The target is an AMP-binding enzyme from Burkholderiales, and the sequence used here may be just one of its domains. The binding site spans strand, helix and loop segments that mix hydrophobic and charged side chains. The binder is a nanobody, numbered sequentially along its chain rather than by an antibody scheme.

Target sequence: SNIYPREVEEKVLAHPAIAEAVVLGVPDPVWGEVGVMVCVLRPGETLEEEALLAWLGSRMARYKLPRQVFFWDALPRSGYGKITKKLVREALRERGCLAPA

Starting nanobody: EVQLVESGGGLVQAGGSLRLSCAASGSVSRFSYRRWYRQAPGKQRELVASIDRYGDTAYVDSVKGRFTISRDNAENTLYLQMNSLKPEDTAVYYCWDQPSGYDSEAYWGQGTQVTVSS

Co-folded model of the target and the binder:
């Protein structure tokens, strides 16, 4: 697998503009899986996607970088207040952010 | 807003070649994934080829070695070179683009018909 969610999440959370981040693998017919990262910025911060990926690229190998990055206002949470990858995947699908199979 | 317009389809005999183009308006350089899909009559739309933000390409097995995806960022254009065409390649071909970042949604082209006769 080319997806390294824990390592990418740990690295991106060191960025001063990032409040929360989730990285997940999404099935892909030709790649097997592709990495998708969803970030929430700290209040008042701005960050361009290209700048974040350049920042990550200086801190980890290129093949570990997510192929898609999204910036949302908030991550979805369960009734117990926890963020789960299942909820994030469903939110990505509902927003039209997942490639068709 | 991004618009995608495919061209280059047509009727071709088996063994022939076609080059599809997908012209995009707007912020093509910001797009993370660009893909070609196809849909034959009575079948589900299927992925054909992908090119990612880093320039890496991938193909479904049925077209490997025959089809080549590429792009020209200066012209905001995605290409599909189709060689050694077979009747089973007959379909409407769609380009697809998924930008990433803020408030992104995917875009589809209108499609271009490719018909391969025996």
């Amino acid at each position: 697998s080319n997806i390294y969610p824990r390592e990418v999440e740990e690295k991106v959370l060191a960025h001063p503009a990032i409040a929360e981040a989730v990285v997940l693998g999404v099935p892909d017919p030709v790649w097997g899986e592709v990495g998708v990262m969803v970030c929430v910025l700290r209040p008042g911060e701005t960050l361009e996607e290209e700048a974040l990926l350049a920042w990550l690229g200086s801190r980890m190998a290129r093949y570990k970088l997510p192929r898609q990055v999204f910036f949302w206002d908030a991550l979805p949470r369960s009734g117990y207040g926890k963020i789960t990858k299942k909820l994030v995947r469903e939110a990505l699908r509902e927003r039209g952010c997942l490639a068709p199979a | 807003e991004v618009q995608l317009v495919e061209s280059g389809g047509g009727l071709v005999q088996a063994g022939g070649s076609l080059r599809l183009s997908c012209a995009a308006s707007g912020s093509v350089s910001r797009f993370s994934y660009r893909r070609w899909y196809r849909q034959a009559p009575g079948k589900q739309r299927e992925l054909v080829a992908s090119i990612d933000r880093y320039g890496d390409t991938a193909y479904v097995d049925s077209v490997k070695g025959r089809f080549t995806i590429s792009r020209d960022n200066a012209e905001n254009t995605l290409y599909l070179q189709m060689n050694s065409l077979k009747p089973e390649d007959t379909a409407v071909y769609y380009c697809w683009d998924q930008p990433s970042g803020y408030d992104s949604e995917a875009y589809w082209g209108q499609g271009t018909q490719v018909t391969v006769s025996s």

All structures and binding outcomes below come from computation, and none has been measured.

In the starting complex, the binder's CDR1 meets target Val34, Gln68 and Asp28. CDR2 reaches a charged patch containing target Glu49, Glu50, Arg62 and Arg67, while CDR3 runs along the target strand from Gln68 to Phe71. Framework residues touch target Pro29, Val30 and Pro100. Each variant is built on, and compared with, the running best, which is initially the starting nanobody.

## Variant 1: Y33F

For the Y33F variant, we'd expect binding to be stronger than the running best's. In CDR1, binder Tyr33 rests against target Val34 and Gln68 without hydrogen bonding to either. Phe33 keeps Gln68 and exchanges Val34 for target Trp31. A plain aromatic ring plausibly suits this partly hydrophobic spot better than one with an unpaired hydroxyl. Y33F is carried forward.

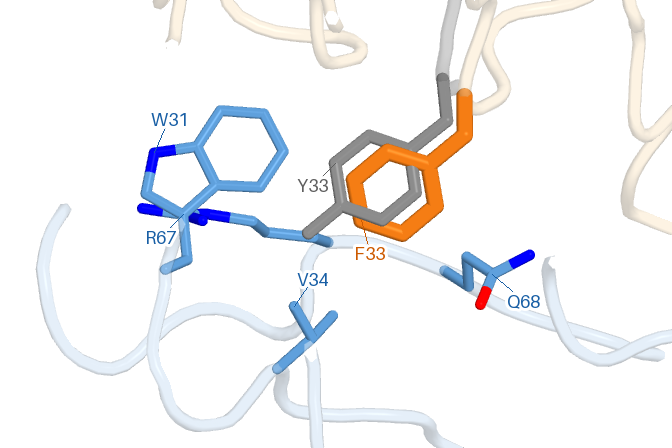
Y33F near target Trp31, Val34, Arg67 and Gln68, with the old side chain in gray, the new one in orange and target residues in blue. These views use one predicted model apiece and draw its polar contacts as dashes; the description keeps to bonds found in a majority of the models.

## Variant 2: R30Y and D52I

Together, R30Y and D52I likely disfavor complex formation strongly. Binder Arg30 in CDR1 has no lasting contact with the target, whereas Asp52 in CDR2 lies against target Trp31 and forms a salt bridge with target Arg67. Isoleucine cannot supply that charge pairing, which may be the cause. However, the variant cannot be placed reliably on the target, and neither swap is tested alone. Both are dropped.

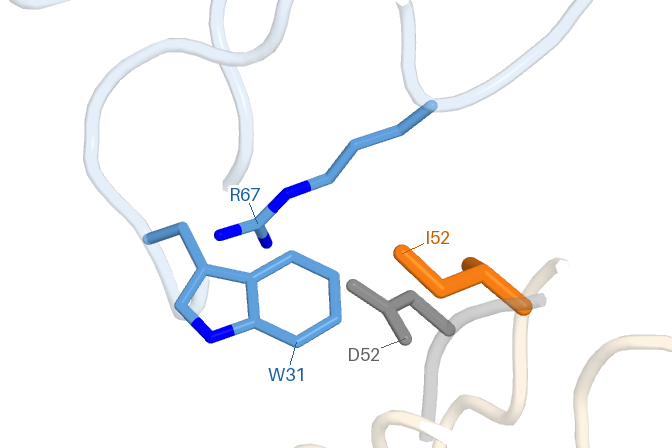
D52I with target Trp31 and Arg67.

## Variant 3: S104P

S104P in the binder, when compared with the running best, produces about equivalent predicted binding. Ser104 in CDR3 sits against target Phe70, while Pro104 only grazes target Arg95, Gly96 and Cys97. The loop appears to tolerate proline's rigidity without benefiting from it, and serine stays.

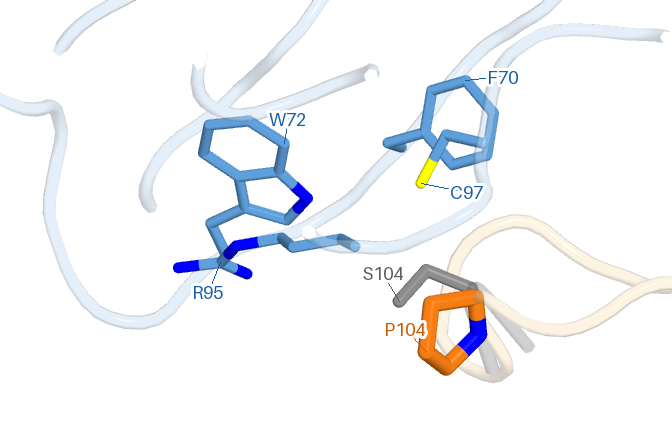
S104P with target Phe70, Trp72, Arg95 and Cys97.

## Variant 4: D103N

Predicted affinity after D103N stands roughly level with that of the running best. Neither aspartate nor asparagine at this CDR3 position engages the target consistently, so removing the negative charge seems to matter little. The swap is not adopted here.

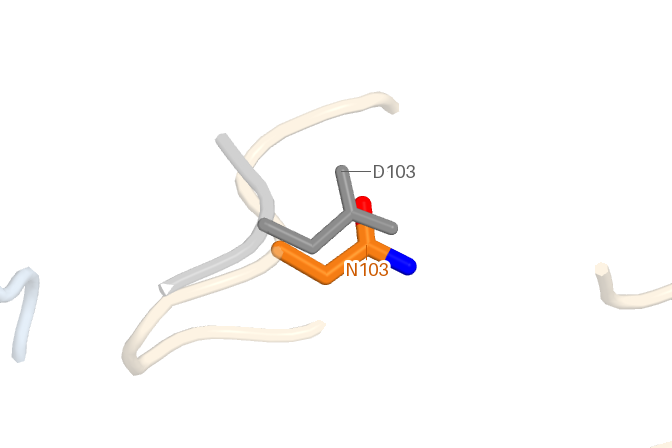
D103N, with no target residue near enough to be drawn.

## Variant 5: S100A

Of the two, the running best and the S100A variant, neither is predicted to be the clearly better binder. Binder Ser100 in CDR3 hydrogen bonds to target Glu49, which Ala100 merely brushes. Elsewhere, binder Arg30 replaces Phe31 against target Glu50, and binder Arg53 loses contact with target Arg67. The serine's hydrogen bond appears dispensable, but alanine offers no advantage and is not kept.

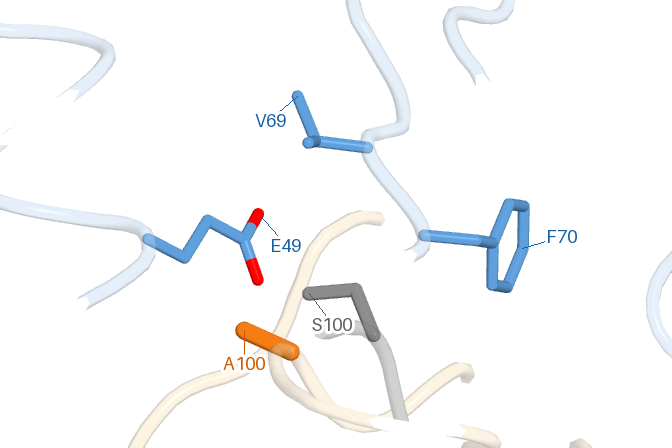
S100A with target Glu49, Val69 and Phe70.

## Variant 6: Y54Q

For the Y54Q variant, we'd expect binding to be much weaker than the running best's. Binder Tyr54 in CDR2 lies against target Arg62 and Leu65 and hydrogen bonds to the backbone of target Pro66. Gln54 touches and hydrogen bonds to Arg62 but loses the other partners. Binder Phe31, Asp52 and Arg53 also lose contact with target Glu50, Trp31 and Leu53, respectively. Tyrosine seems to offer a combination of broad nonpolar surface and polar reach that glutamine cannot match, and it stays.

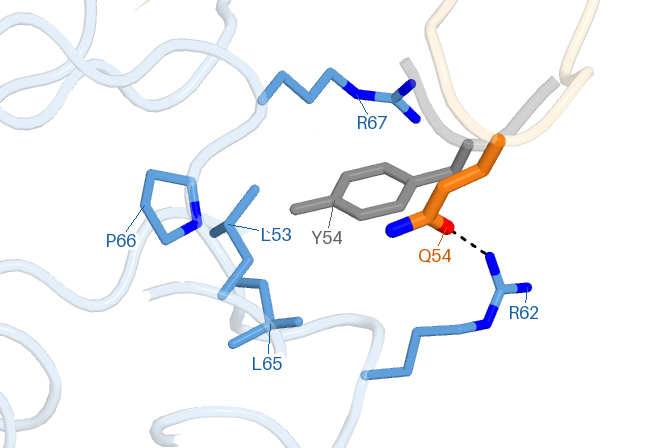
Y54Q with target Leu53, Arg62, Leu65, Pro66 and Arg67.

## Variant 7: F31Y

F31Y likely leaves complex formation essentially unaffected. Binder Phe31 in CDR1 touches target Glu50, while Tyr31 finds no consistent partner. That contact therefore seems to contribute little, and the swap is set aside.

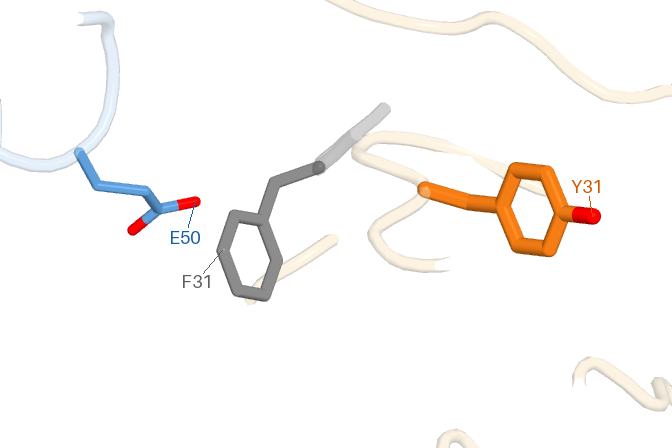
F31Y with target Glu50.

## Variant 8: Y54R

Y54R in the binder, when compared with the running best, produces looser predicted binding. Arg54 contacts target Arg62 and hydrogen bonds to its backbone, but gives up tyrosine's links to target Leu65 and Pro66. It also brings a positive charge near target Arg62 and Arg67.

Binder Ser32 gains a hydrogen bond to target Gln68 and binder Asp56 a salt bridge to Arg67, while binder Phe31, Asp52 and Arg53 shed contacts. Since neutral glutamine fares even worse, the loss of tyrosine's fit is a better general explanation than charge repulsion. The swap is dropped.

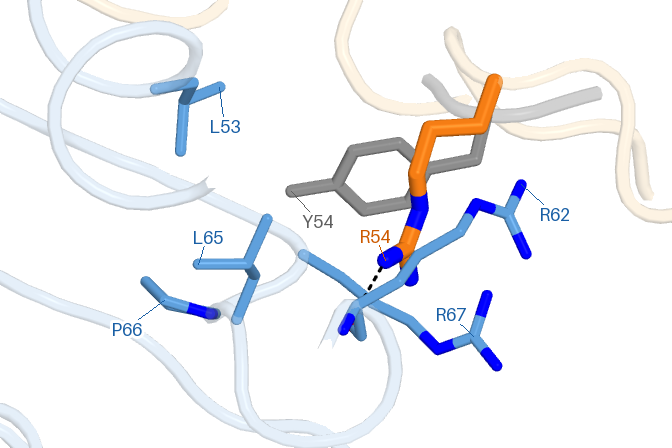
Y54R with target Leu53, Arg62, Leu65, Pro66 and Arg67.

## Variant 9: S50Y

Predicted affinity after S50Y stands below that of the running best. Binder Ser50 in CDR2 sits against target Trp31, whereas Tyr50 hydrogen bonds to target Asp28 and Arg67. Meanwhile, binder Phe33 and Asp52 lose Trp31, and the binder's framework Leu47 loses target Val30. The large ring probably crowds this hydrophobic loop away, costing more than the new hydrogen bonds return. Serine is retained.

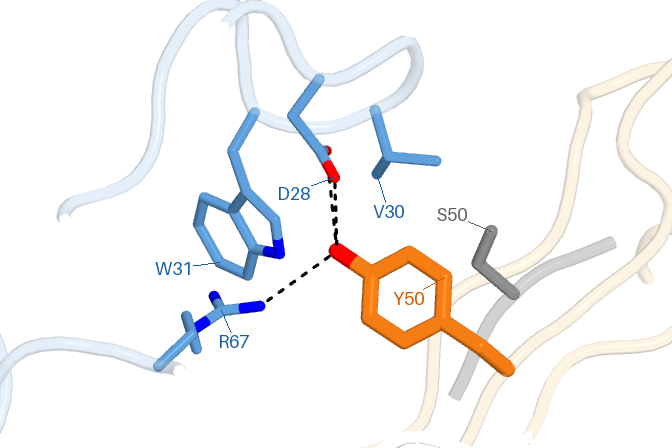
S50Y with target Asp28, Val30, Trp31 and Arg67.

## Variant 10: F31Y and G101K

Of the two, the running best and the variant with F31Y and G101K, the better predicted binder is the running best. Binder Tyr31 here keeps phenylalanine's contact with target Glu50. In CDR3, the backbone of Gly101 hydrogen bonds to target Glu49 and pairs with the backbone of target Val69 and Phe71. Lys101 trades all of this for a salt bridge with target Glu48, and binder Ser104 loses target Phe70.

F31Y alone makes little difference, so G101K is the likely cause. Having no side chain may be what lets glycine approach the strand so closely. Neither swap is kept.

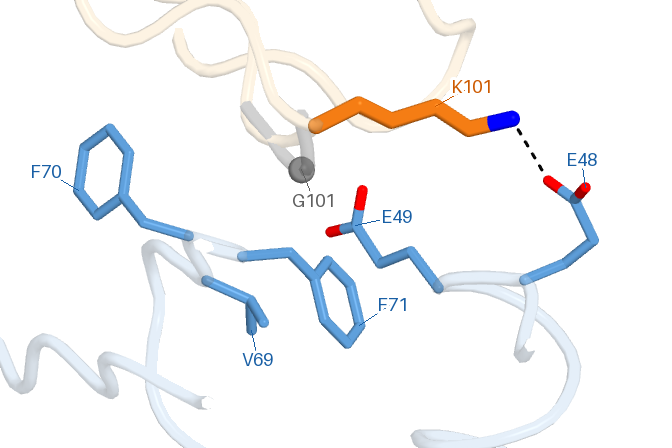
G101K with target Glu48, Glu49, Val69, Phe70 and Phe71.

## Variant 11: D103N and A106Q

For the variant with D103N and A106Q, we'd expect binding to be stronger than the running best's. Binder position 103 still has no regular partner. Further along CDR3, Ala106 only skims target Gly96, whereas Gln106 hydrogen bonds to the backbone of target Gly96 and Leu98. Binder Gln98 also exchanges its packing against target Cys97 for hydrogen bonds to that residue's backbone and to target Gln68.

Because D103N alone is about neutral, the gain probably comes from A106Q, whose longer, polar side chain can reach the loop's backbone. Both swaps are carried forward.

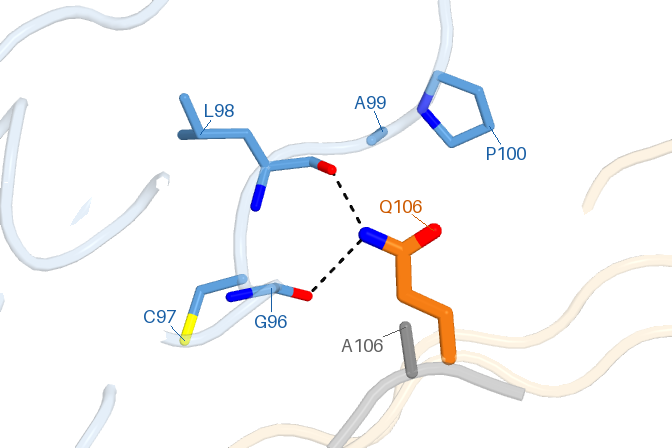
A106Q with target Gly96, Cys97, Leu98, Ala99 and Pro100.

## Variant 12: S100Y and Y102W

In combination, S100Y and Y102W likely disfavor complex formation by a wide margin. Binder Ser100 hydrogen bonds to target Glu49 and the backbone of target Val69, while Tyr100 simply leans on Glu49. Binder Trp102 keeps tyrosine's contact with target Phe71 and adds target Leu41, but loses the hydrogen bond to the backbone of target Leu47.

Between them, binder Gly101 loses its backbone pairing with Val69. Extra bulk may pull CDR3 out of line with the strand, though the blame cannot be assigned to either swap. Both are dropped.

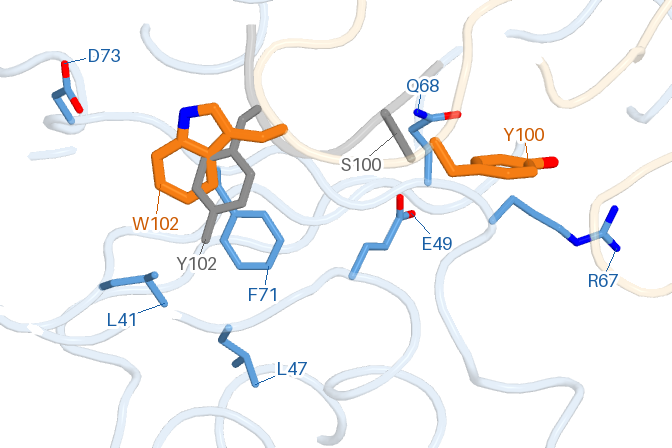
S100Y and Y102W with target Leu41, Leu47, Glu49, Arg67, Gln68, Phe71 and Asp73.

## Variant 13: Y102L

Y102L in the binder, when compared with the running best, produces looser predicted binding. Leu102 gives up tyrosine's contacts with target Leu47 and Phe71 and settles against target Trp72. Binder Gly101 loses its backbone pairing with target Val69 and Phe71, although binder Arg30 and Asp52 gain contact with target Glu50 and Arg67, respectively. The penalty plausibly arises because leucine draws the loop away from its strand pairing. Tyrosine stays.

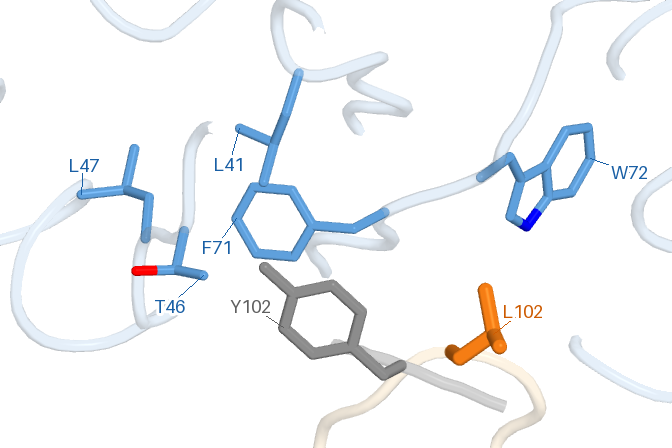
Y102L with target Leu41, Thr46, Leu47, Phe71 and Trp72.

## Variant 14: S104P

Predicted affinity after S104P, now on a background containing D103N and A106Q, stands about level with that of the running best. This time binder Pro104 preserves serine's contact with target Phe70 and adds target Cys97. The extra nonpolar contact brings no evident benefit, so serine again remains.

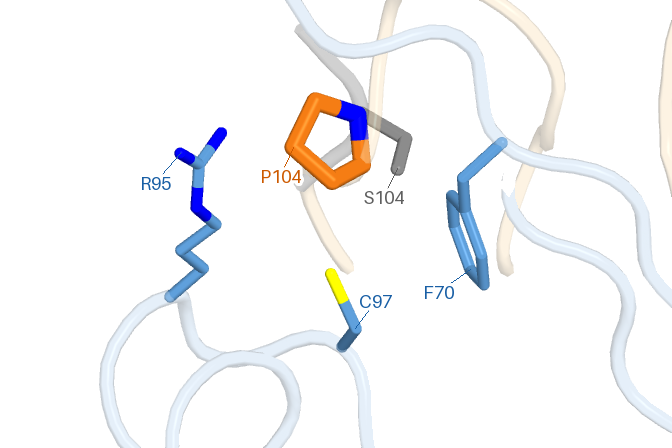
S104P with target Phe70, Arg95 and Cys97.

## Variant 15: P99T

Of the two, the running best and the P99T variant, the better predicted binder is the variant. Both proline and threonine at this CDR3 position make only glancing contact with target Phe70, so their own contacts do not explain the gain. Elsewhere, binder Asp52 gains contact with target Arg67, binder Arg53 hydrogen bonds to that residue's backbone, and binder Ser100 meets target Gln68. Releasing proline's backbone constraint may let the loops seat better. P99T is carried forward.

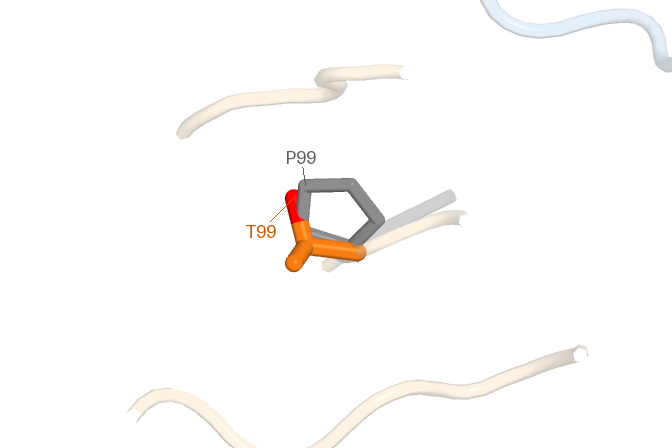
P99T, with no target residue near enough to be drawn.

## Variant 16: R53E and D56I

For the variant with R53E and D56I, we'd expect binding to be far weaker than the running best's. In CDR2, binder Arg53 forms salt bridges with target Glu49 and Glu50, touches target Leu53 and Arg67, and hydrogen bonds to the Arg67 backbone. Glu53 retains just a faint contact with Leu53. Binder Ile56 gives up aspartate's salt bridge with target Arg62 and rests against target Trp31.

Binder Arg30 picks up a salt bridge with Glu49 and binder Arg35 meets target Val30, but binder Phe33 and Ser50 lose hydrophobic partners. Broken charge matching is the likely cause, although each swap's share is unknown. Neither is kept.

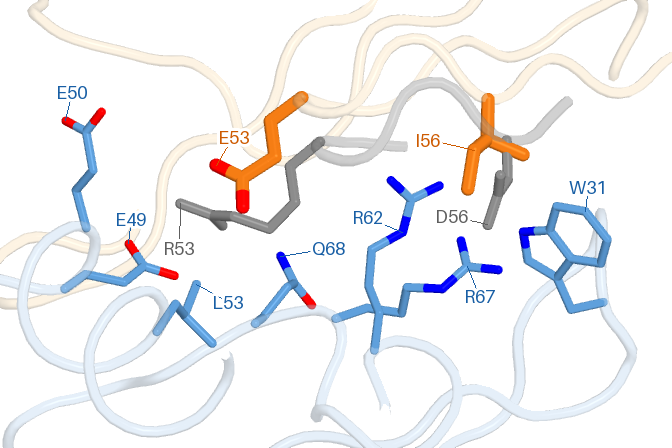
R53E and D56I with target Trp31, Glu49, Glu50, Leu53, Arg62, Arg67 and Gln68.

## Variant 17: Y102S

Y102S likely leaves complex formation about as favorable as before. Binder Tyr102 lies against target Leu41, Leu47 and Phe71 and hydrogen bonds to the Leu47 backbone, whereas Ser102 scarcely reaches Phe71. Binder Ser104 also loses its links to target Gly96 and Cys97.

Despite its contacts, the ring appears nonessential on this background. Unlike the variants with leucine or tryptophan here, this one shows no loss of backbone pairing at binder Gly101, which may be what matters more. The running best is unchanged.

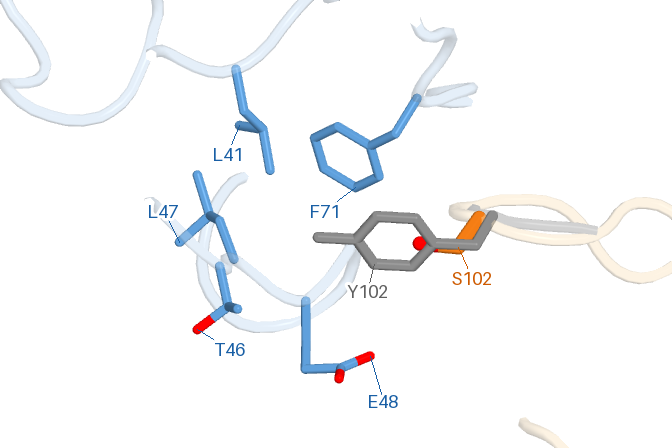
Y102S with target Leu41, Thr46, Leu47, Glu48 and Phe71.

## Variant 18: A58L

A58L in the binder, when compared with the running best, produces looser predicted binding. Alanine and leucine at this CDR2 position both touch target Val30 and Trp31, and binder Ser104 loses its hydrogen bond to the backbone of target Gly96. The local contacts offer no clear explanation, though leucine may be too large for the space. Alanine stays.

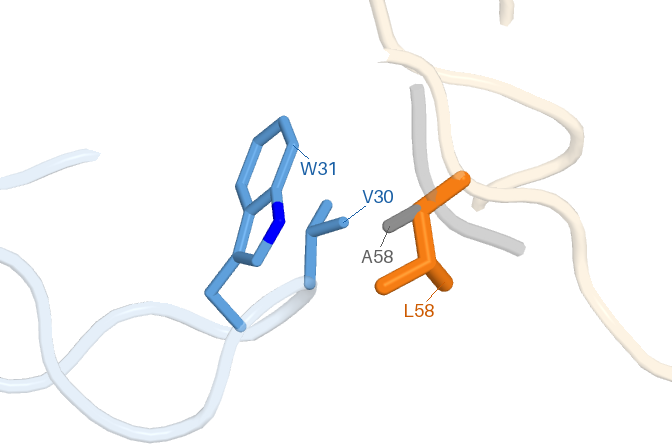
A58L with target Val30 and Trp31.

## Variant 19: S32D and Y54I

Predicted affinity after S32D and Y54I stands far below that of the running best. In CDR1, binder Asp32 keeps serine's contact and hydrogen bond with target Gln68 but places a negative charge near target Glu49. Binder Ile54 touches only target Arg62, losing tyrosine's hydrogen bonds and its contacts with target Leu65 and Arg67.

Binder Ser50, Asp52 and Arg53 also lose interactions, while binder Ser100 gains a hydrogen bond to the backbone of target Val69. The result fits the other replacements of Tyr54, but repulsion at Asp32 could contribute too. Both swaps are dropped.

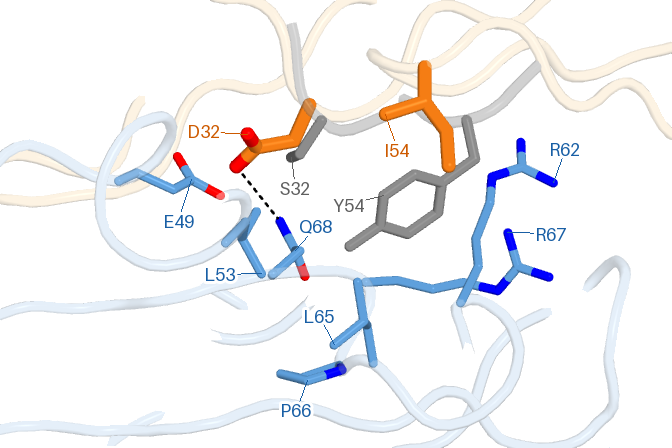
S32D and Y54I with target Glu49, Leu53, Arg62, Leu65, Pro66, Arg67 and Gln68.

## The final design and what the target favors

The best design overall is variant 15, which carries Y33F, P99T, D103N and A106Q. It is predicted to bind far better than the starting nanobody, and its interface is modelled with confidence.

Final sequence: EVQLVESGGGLVQAGGSLRLSCAASGSVSRFSFRRWYRQAPGKQRELVASIDRYGDTAYVDSVKGRFTISRDNAENTLYLQMNSLKPEDTAVYYCWDQTSGYNSEQYWGQGTQVTVSS

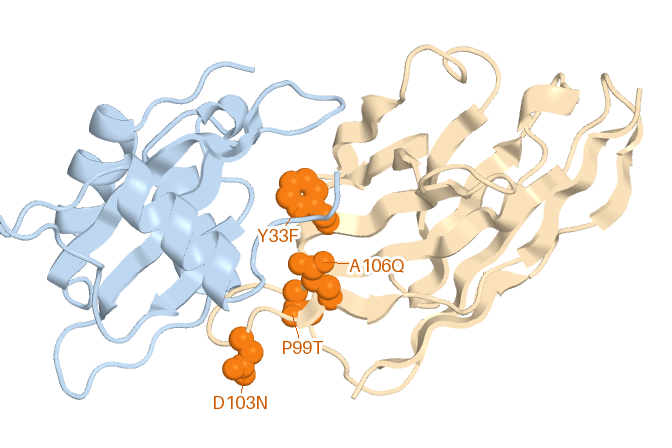
The whole final complex, with the target in pale blue, the binder in pale orange and side chains that differ from the start as orange spheres.

In CDR2, the predictions favor tyrosine at position 54, spanning target Arg62, Leu65, Pro66 and Arg67. They also favor matched charges around it: binder Arg53 facing target Glu49 and Glu50, Asp52 facing target Arg67, and Asp56 facing target Arg62. The evidence for these charges comes only from paired swaps. Around target Val30 and Trp31, the preference is for phenylalanine at binder position 33 and small side chains at 50 and 58.

In CDR3, the predictions favor glycine at 101 for backbone pairing with target Val69 and Phe71, threonine over proline at 99, and probably glutamine at 106 to reach the backbone of target Gly96 and Leu98. Binder positions 31, 103 and 104 tolerate the swaps tried, as does 100 with alanine and 102 with serine.

The changes to avoid are replacing binder Tyr54, undoing the CDR2 charge pairs, adding bulk beside target Trp31, and introducing side chains that disturb CDR3's pairing with the target strand.